# Stepwise replacements in a minibinder against a DUF433 protein

The target was a DUF433 domain-containing protein from Alphaproteobacteria.

Target sequence: MMSELTINEVAHIAEVPTRSVEKAIETGIMKPVKRRAVLSKARARLLEVDAVCYFAAVGHSKFLKDVPVRRRKALFKAICEMSGPSLEPLDLEPGLHLDLPMIAGPKMEAAHAYLADKKRYITTDPGIFGGIPIIKGTRISVYAIHGRLAGGDMIDDLLDDYPKIPREAFIAADIYARTHPERGRPVAAGRPWEAA

Starting binder sequence: MDVIQKSYFLDYFQVVIWKYKDGDKYVLEGYIYPDDPDNNEVVGALKVEVPSKDDFEGVTDKFLDFAEKKDEEKEKKQ

Here is the predicted structure of the unmutated complex.
């Protein structure tokens, strides 16, 4: 499986702190690939979708949280070596059977859907908002969608306002915006040209 | 022209580019932050005026190149 998710995207979809994903990299359980992320000029560390499965499995089982790093590396390797898009039950060692479809299925479905829907519905255009990610065929930024949902609108409200845009596009836009947060303009101390 | 903000996420830094028109001038402001969203310490910044919107891309690329060098330096120290 190709490395396609940022650390923030893995953390959000797997519902773990970004610190947990960073720790897995630091201890060598996962090895990110540094290349250009989708929708960006910049290179970033990317992980396989299988990272979402790993965190779902470790978060489900207290036993797995307590095993040595070497065993958790073996778990991630075994997850990555599965063929095809479907999860299978895994016998990690004698007496340790993991029902990965039950444990991680929903989060893996969400991860695969996000990657597919991001590719299908989200794009950048230098002529529109200077290249801020938008929903294809519109001038609606991912941040405008996130702002409405964070402000209390439901996705059904968005569907009423934009009936030609599918629900999946709004979900993908919101995930992208949450995992790529904007910043406010810095105070004067962070703007050296205003030092007077 | 509306004020536009765009972020680029590196390994150790977030680069934020603001683009806007101030009177007859096109302005780009660039900022480099640590990758921690709760840390707003600016560790690099620039402001450039350009004659056209078309010039924003070249300035952005140069600032990103600078920021990526900082990213590589931090990686070597880690």
């Amino acid at each position: 499986m190709m490395s396609e998710l940022t650390i923030n995207e893995v953390a959000h979809i797997a519902e773990v702190p970004t610190r947990s994903v960073e720790k897995a990299i630091e201890t060598g359980i996962m090895k990110p690939v540094k290349r250009r992320a989708v929708l960006s000029k910049a290179r970033a560390r990317l992980l396989e979708v299988d990272a979402v499965c790993y965190f779902a499995a470790v978060g489900h089982s207290k036993f797995l949280k307590d095993v040595p790093v070497r065993r958790r590396k073996a778990l991630f390797k075994a997850i990555c070596e599965m063929s095809g898009p479907s999860l299978e039950p895994l016998d990690l060692e004698p007496g340790l059977h993991l029902d990965l479809p039950m444990i991680a299925g929903p989060k893996m479905e969400a991860a695969h859907a996000y990657l597919a829907d991001k590719k299908r519905y989200i794009t950048t255009d230098p002529g529109i908002f200077g290249g801020i990610p938008i929903i294809k065929g519109t001038r609606i930024s991912v941040y405008a969608i996130h702002g409405r949902l964070a402000g209390g609108d439901m996705i059904d409200d968005l569907l009423d306002d934009y009936p030609k845009i599918p629900r999946e596009a709004f979900i993908a836009a919101d995930i992208y915006a949450r995992t790529h947060p904007e910043r406010g303009r810095p105070v004067a101390a962070g703007r050296p040209w205003e030092a007077a | 022209m509306d004020v536009i903000q765009k972020s680029y996420f590196l390994d150790y830094f977030q680069v934020v580019i603001w683009k806007y028109k101030d009177g007859d001038k096109y302005v780009l402001e660039g900022y480099i932050y640590p990758d921690d969203p709760d840390n707003n310490e600016v560790v690099g910044a620039l402001k450039v005026e350009v004659p056209s919107k078309d010039d924003f891309e070249g300035v952005t690329d140069k600032f990103l190149d600078f920021a990526e060098k900082k990213d590589e330096e931090k990686e070597k120290k880690q």

Nothing here was measured at the bench; the structures and the effects on binding were all computed.

## Step 1: N39S

The starting design served as the first template. It had no reliably modelled position on the target, so I could assign no partner to its loop residue N39. Our model estimated that N39S diminished binding. The serine variant could not be placed either, leaving no contacts to explain the drop, and it was set aside.

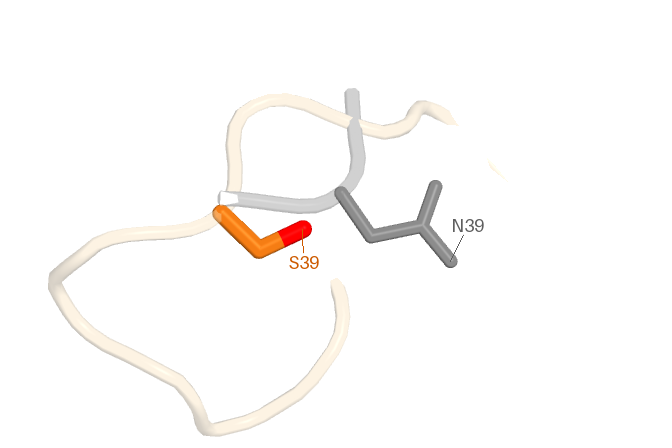
Binder replacement N39S, with the old side chain in gray and the new one in orange; target residues, blue in these close-ups, are too distant to appear here. The close-ups each come from a single predicted structure, whose polar contacts are dashed; a bond that most other predictions lack is treated as absent in the text.

## Step 2: Y33T

Y33, in the binder's third strand, likewise had no assignable partner. With Y33T included, the binder was predicted to underperform the template, which stayed as it was. The complex remained unsettled. Threonine suits a strand but offers much less surface than tyrosine, so the ring may have been useful to either the fold or the interface.

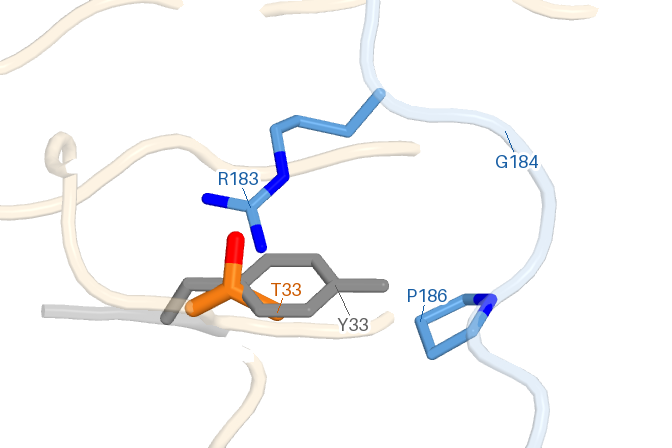
Binder replacement Y33T with target R183, G184 and P186.

## Step 3: E29R

E29R reversed a charge in the binder's third strand, where the glutamate's contacts were still undefined. The prediction suggested much the same binding as before. The arginine found no consistent partner on the target, which may be why it made so little difference, and it was not kept.

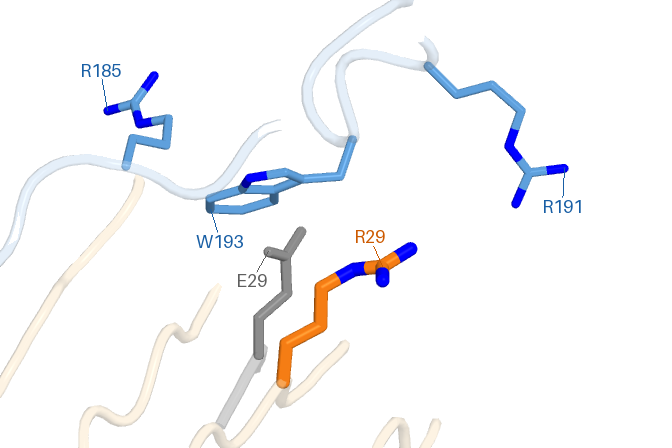
Binder replacement E29R with target R185, R191 and W193.

## Step 4: F9V/P34T/K47R

These replacements fell in the binder's first, third and fourth strands, respectively, at residues with no dependable contacts to compare. As I read the prediction, F9V/P34T/K47R was a non-event for binding. The variant still lacked a convincing orientation on the target, so I could say little about any one position. None of the three was carried forward from this step.

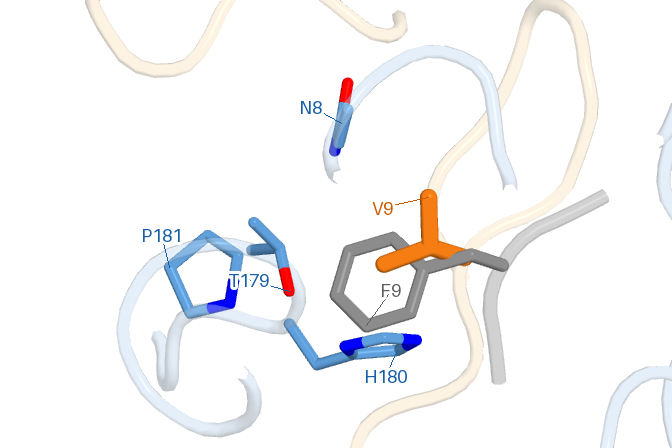
Binder replacement F9V with target N8, T179, H180 and P181.

## Step 5: K6I

K6I put a branched hydrophobic residue into the binder's first strand, in place of a lysine whose partners could not be assigned. Our model estimated that it boosted binding, and the variant became the template.

There was now an interpretable complex, with binder I6 resting against target G130, G131 and I132. Glycines leave their backbone accessible, and next to an isoleucine they make a reasonable seat for a nonpolar side chain. I inferred that isoleucine suited this patch better than a flexible, charged lysine, perhaps helped by its preference for strands.

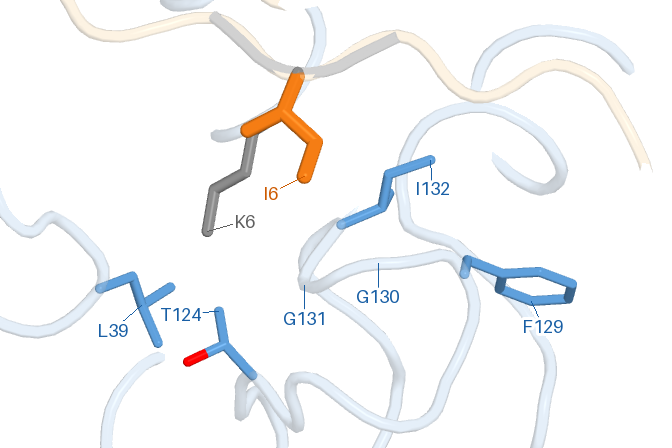
Binder replacement K6I with target residues including F129, G130, G131 and I132.

## Step 6: E57D

E57, on the binder's helix, formed a salt bridge with target K41. Shortened to aspartate, it gave a binder expected to track the template closely. D57 still paired with target K41, although a separate bridge from binder E75 to target K34 disappeared. Side-chain length seemed to matter little at position 57 while the charge was preserved. The template kept its glutamate.

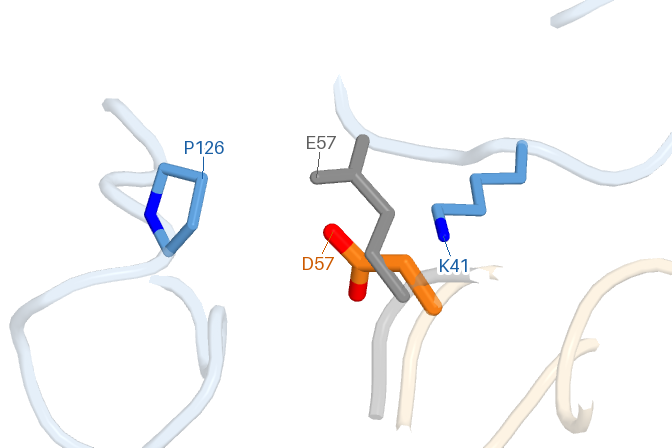
Binder replacement E57D with target K41 and P126.

## Step 7: D35K/V42A/E68R

In the binder's loops, D35 lay near the similarly charged target E22, and V42 had no regular partner. On its helix, E68 hydrogen-bonded to the backbone of target R43. With D35K/V42A/E68R in place, predicted binding was far worse, and the set was dropped.

The binder no longer docked reliably. Lysine at position 35 might have looked attractive beside target E22, but the target also presents K34, K41, R43 and R45. Turning two acids into bases against such a positive surface was my likeliest explanation, though no replacement was tested alone.

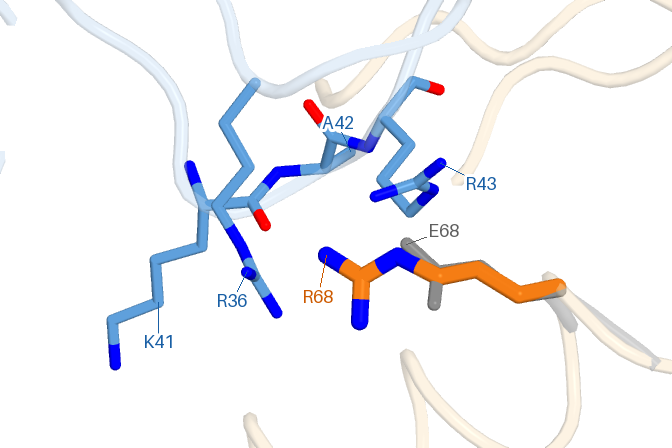
Binder replacement E68R, with the variant laid onto the earlier design's pose, beside target R36, K41, A42 and R43.

## Step 8: E57R

E57R put a positive residue at the binder helix position that paired with target K41. To my eye the prediction was a loss for binding, and the template stood. No trustworthy arrangement of the complex emerged. Since aspartate had been tolerated here, I inferred that the position needed negative charge, and that arginine had turned attraction to the target lysine into repulsion.

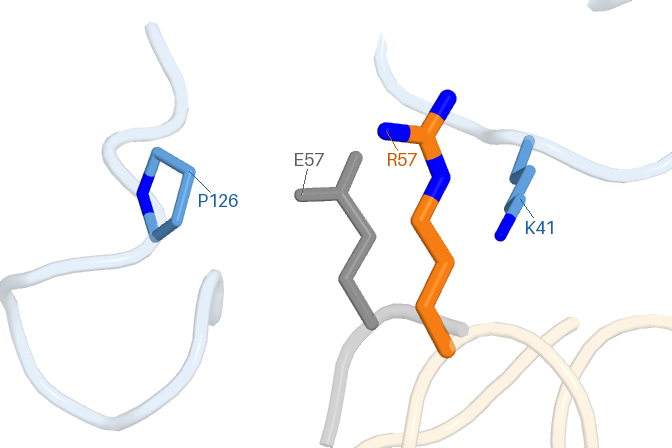
Binder replacement E57R with target K41 and P126.

## Step 9: Q5E/K19E/K47R

Binder Q5, in the first strand, lay against target E182 and hydrogen-bonded to the backbone of R183. Binder K19, in the second, bonded to the backbone of target G130, and K47, in the fourth, leaned on target W193. Our model estimated that Q5E/K19E/K47R strengthened binding, and all three entered the template.

Binder E5 now hydrogen-bonded to the backbone of both target R183 and G184, despite sitting against the negative E182. Binder E19 only grazed target G130, R47 stayed on target W193, and I6 lost touch with target G131. A carboxylate is a good acceptor for backbone amides, so I suspected Q5E, but its contribution was not isolated.

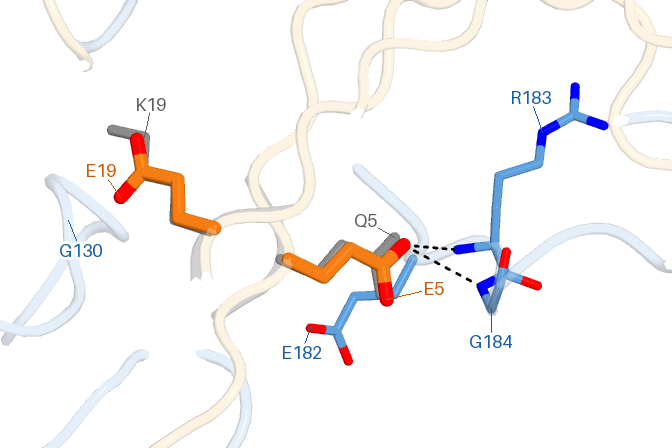
Binder replacements Q5E/K19E with target G130, E182, R183 and G184.

## Step 10: Q14L/Y33D/D36S

All three original binder residues engaged target R183: Q14 in the second strand by packing and hydrogen bonding, Y33 by packing, and the loop residue D36 through its backbone. Q14 also bonded to the backbone of target P181. Carrying Q14L/Y33D/D36S, the binder was predicted to fall far short of the template, and the set was discarded.

The variant had no well-defined binding mode. Leucine cannot make glutamine's side-chain hydrogen bonds, and aspartate lacks tyrosine's broad face, so together the changes probably dismantled the seat for target R183.

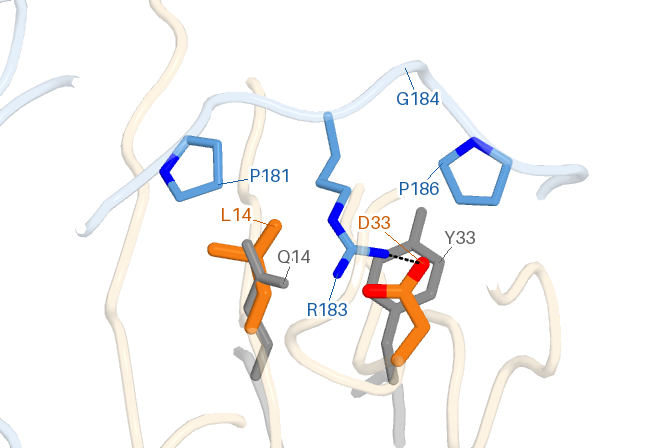
Binder replacements Q14L/Y33D with target P181, R183, G184 and P186.

## Step 11: I4S/A45F/R47V

I4, in the binder's first strand, covered target F129, G130 and I132, while A45 and R47 in its fourth strand both met target W193. With I4S/A45F/R47V in place, the calculation pointed to weaker binding, and the template was unchanged.

Binder S4 hydrogen-bonded to the backbone of target F129 and G130 but kept packing only against F129. Binder F45 reached target P192 and W193, and V47 still touched that tryptophan, though binder E29 no longer did. Lost nonpolar contact at position 4 or crowding at position 45 could each have outweighed the new interactions.

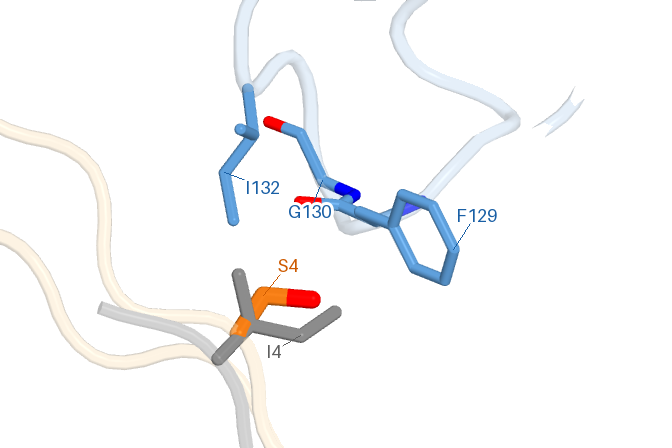
Binder replacement I4S with target F129, G130 and I132.

## Step 12: W18Q

W18, in the binder's second strand, lay across target G184 and R185. As I saw it, W18Q was a predicted loss for binding, and the tryptophan stayed.

The glutamine touched and hydrogen-bonded to target R185 but left G184. Its neighbours shifted too: binder E5 moved from target E182 to G184, binder Y33 picked up target G184 and P186, and binder I4 lost target G130. The new hydrogen bond apparently did not make up for the broad indole surface, which suits flat backbone and arginine.

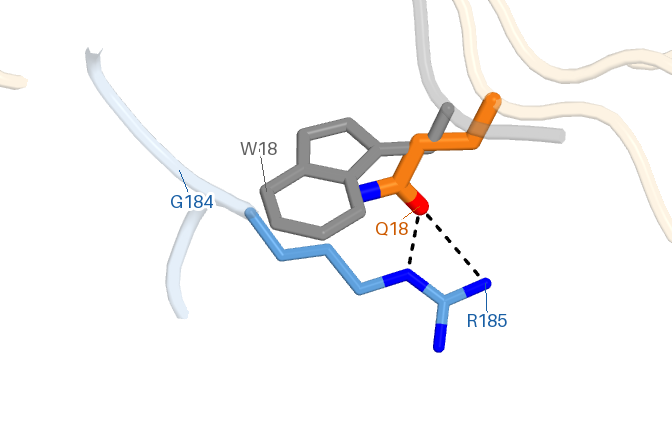
Binder replacement W18Q with target G184 and R185.

## Step 13: Y33W

Y33W enlarged the binder ring that rested on target R183. Our model estimated that it sharply diminished binding, and it was not retained. The variant could not be positioned with any certainty, so my explanation was tentative: the indole may have been too bulky for the space beside the arginine. Threonine had also fared worse in the starting design, suggesting a need for tyrosine's particular size and shape.

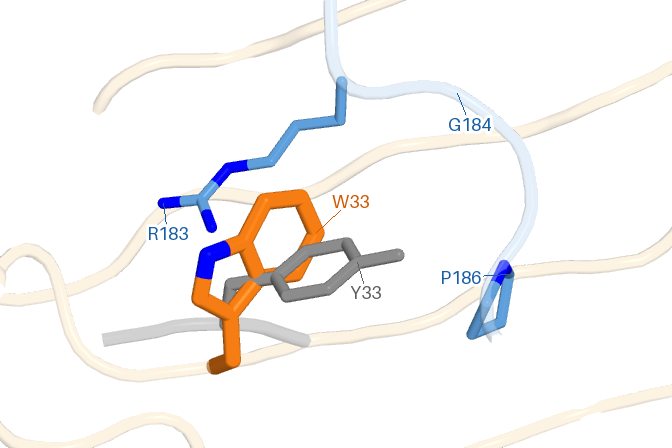
Binder replacement Y33W, with the variant laid onto the earlier design's pose, beside target R183, G184 and P186.

## Step 14: R47D

R47D exchanged the long binder side chain lying against target W193 for a short acidic one. With it included, the binder was expected to stay about level with the template. The aspartate made no lasting contact with the target, so the arginine's packing appeared dispensable, perhaps because other binder residues also met that tryptophan. The template kept R47.

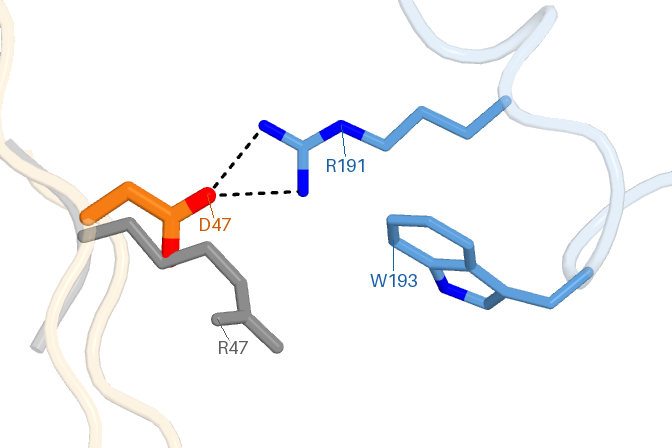
Binder replacement R47D with target R191 and W193.

## Step 15: D11A

D11, in a binder loop, lay against target K34 and R45, formed salt bridges with both, and hydrogen-bonded to the R45 backbone. With D11A in place, predicted binding was far better, and this variant became the template.

The alanine still touched both target residues, while its backbone now hydrogen-bonded to target R45 and to the backbone of R43. Binder L10 met target A42 as Y8 left it, and target R45 gained packing from binder Y12 and a salt bridge from binder D35. I inferred that the smaller side chain let the loop settle backbone to backbone with the target, without the cost of stripping water from a carboxylate.

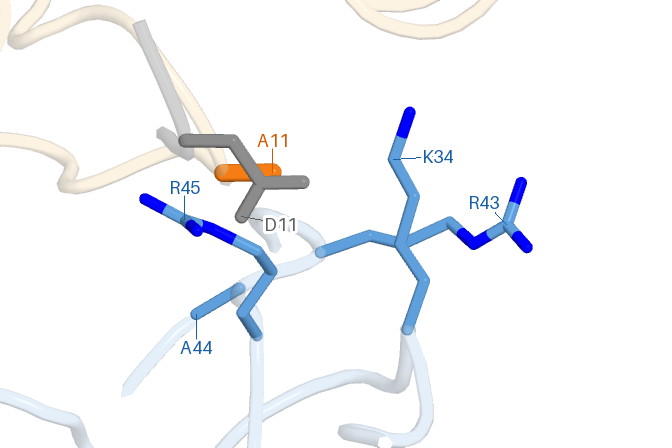
Binder replacement D11A with target K34, R43, A44 and R45.

## Step 16: P34I/K70L/E72D

Binder P34 hydrogen-bonded through its backbone to target R183. On the binder's helix, K70 had no persistent partner and E72 only brushed target K34. My reading of the prediction was that P34I/K70L/E72D left binding about where it had been, and the set was not adopted.

Binder I34 preserved the backbone bond, L70 stayed out of contact, and D72 formed a salt bridge with target K34 while binder E68 lost its own. Binder D35 parted from both target E22 and R45. These gains and losses may simply have cancelled.

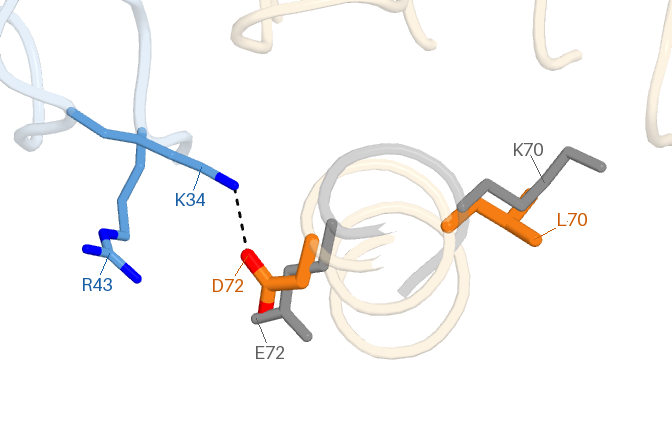
Binder replacements K70L/E72D with target K34 and R43.

## Step 17: Q14E/V16Y/W18T

Along the binder's second strand, Q14 hydrogen-bonded to target R183 and the P181 backbone, V16 touched target R183, and W18 covered target G184 and R185. Our model estimated that Q14E/V16Y/W18T greatly weakened binding, so the template stood.

The new contacts looked respectable. Binder E14 formed a salt bridge with target R183, Y16 lay along target E182 to G184 and bonded to the P181 and R183 backbone, and T18 touched target R185. Binder Y31 and Y33 gained contacts too. However, binder E5 lost its hydrogen bonds to the target backbone. The bulky tyrosine may have displaced it, compounding the removal of W18, which had been costly on its own.

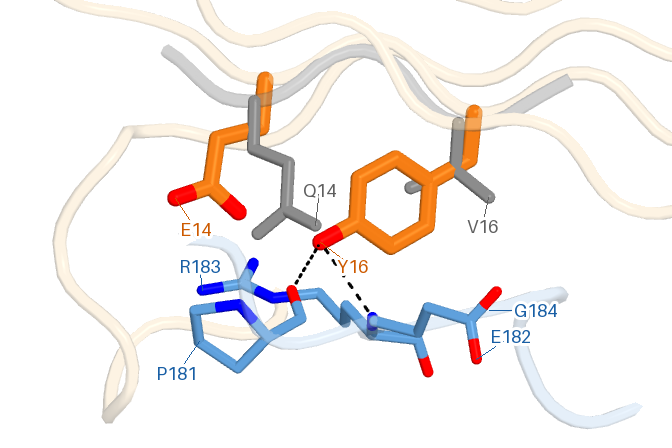
Binder replacements Q14E/V16Y with target P181, E182, R183 and G184.

## Step 18: E5I/V16T/E68D

Binder E5 held the backbone of target R183 and G184, and V16 rested on target R183. Binder E68 paired with target K34 and lay against R43. With E5I/V16T/E68D included, the binder was predicted to underperform the template by a wide margin, and the set was dropped.

Binder I5 merely skimmed target I132 and D68 scarcely reached target K34, while T16 stayed on target R183 and Y8 regained target A42. Isoleucine's side chain cannot accept hydrogen bonds, and aspartate was probably too short for the salt bridge, but I could not apportion the damage.

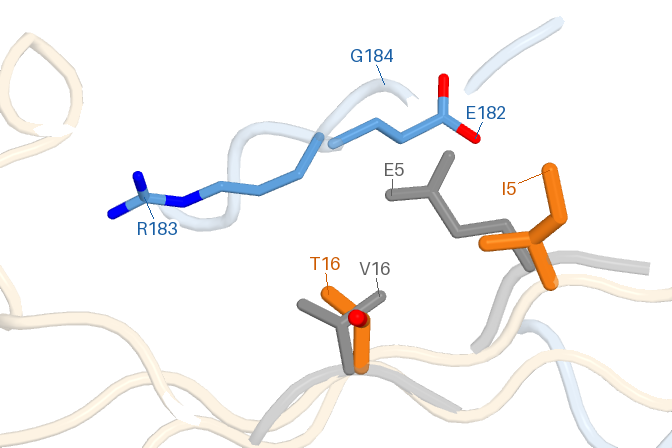
Binder replacements E5I/V16T with target E182, R183 and G184.

## The final design: Q5E/K6I/D11A/K19E/K47R

The best design was the template from step 15, which also carried the replacements from steps 5 and 9. It was predicted to bind far better than the start, with a confidently modelled interface.

Final binder sequence: MDVIEISYFLAYFQVVIWEYKDGDKYVLEGYIYPDDPDNNEVVGALRVEVPSKDDFEGVTDKFLDFAEKKDEEKEKKQ

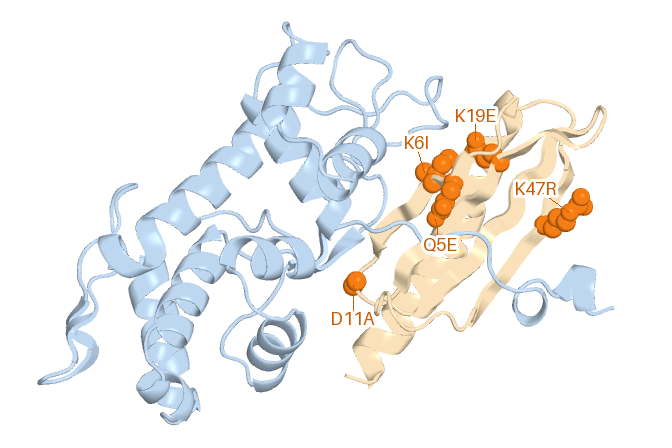
The whole final complex, with the target in pale blue, the binder in pale orange, and side chains that differ from the start as orange spheres.

## What this target wants from a binder

The predictions favored a sheet that cradled the target loop from H180 to P186, especially R183. Binder E5 and Q14 supplied hydrogen bonds to its backbone, while F9, V16, W18 and Y33 supplied packing. Single replacements supported keeping tryptophan at 18 and tyrosine at 33; the case for polar residues at 5 and 14 and a compact one at 16 rested on combined changes.

Elsewhere they favored branched hydrophobic residues at binder position 6, and probably 4, against the target loop around G130. Alanine at binder position 11 was much preferred to aspartate, apparently letting the backbone engage target R43 and R45. Binder E29, Y31, A45 and R47 surrounded target W193, though position 47 was tolerant. On the helix, the favored design presented acids: E57 and D61 toward target K41, and E68, D71 and E75 toward target K34.

The predictions argued against positive charge facing those lysines, against resizing the aromatic residues beside target R183 to R185, and against valuing a salt bridge above a close fit to the target's backbone.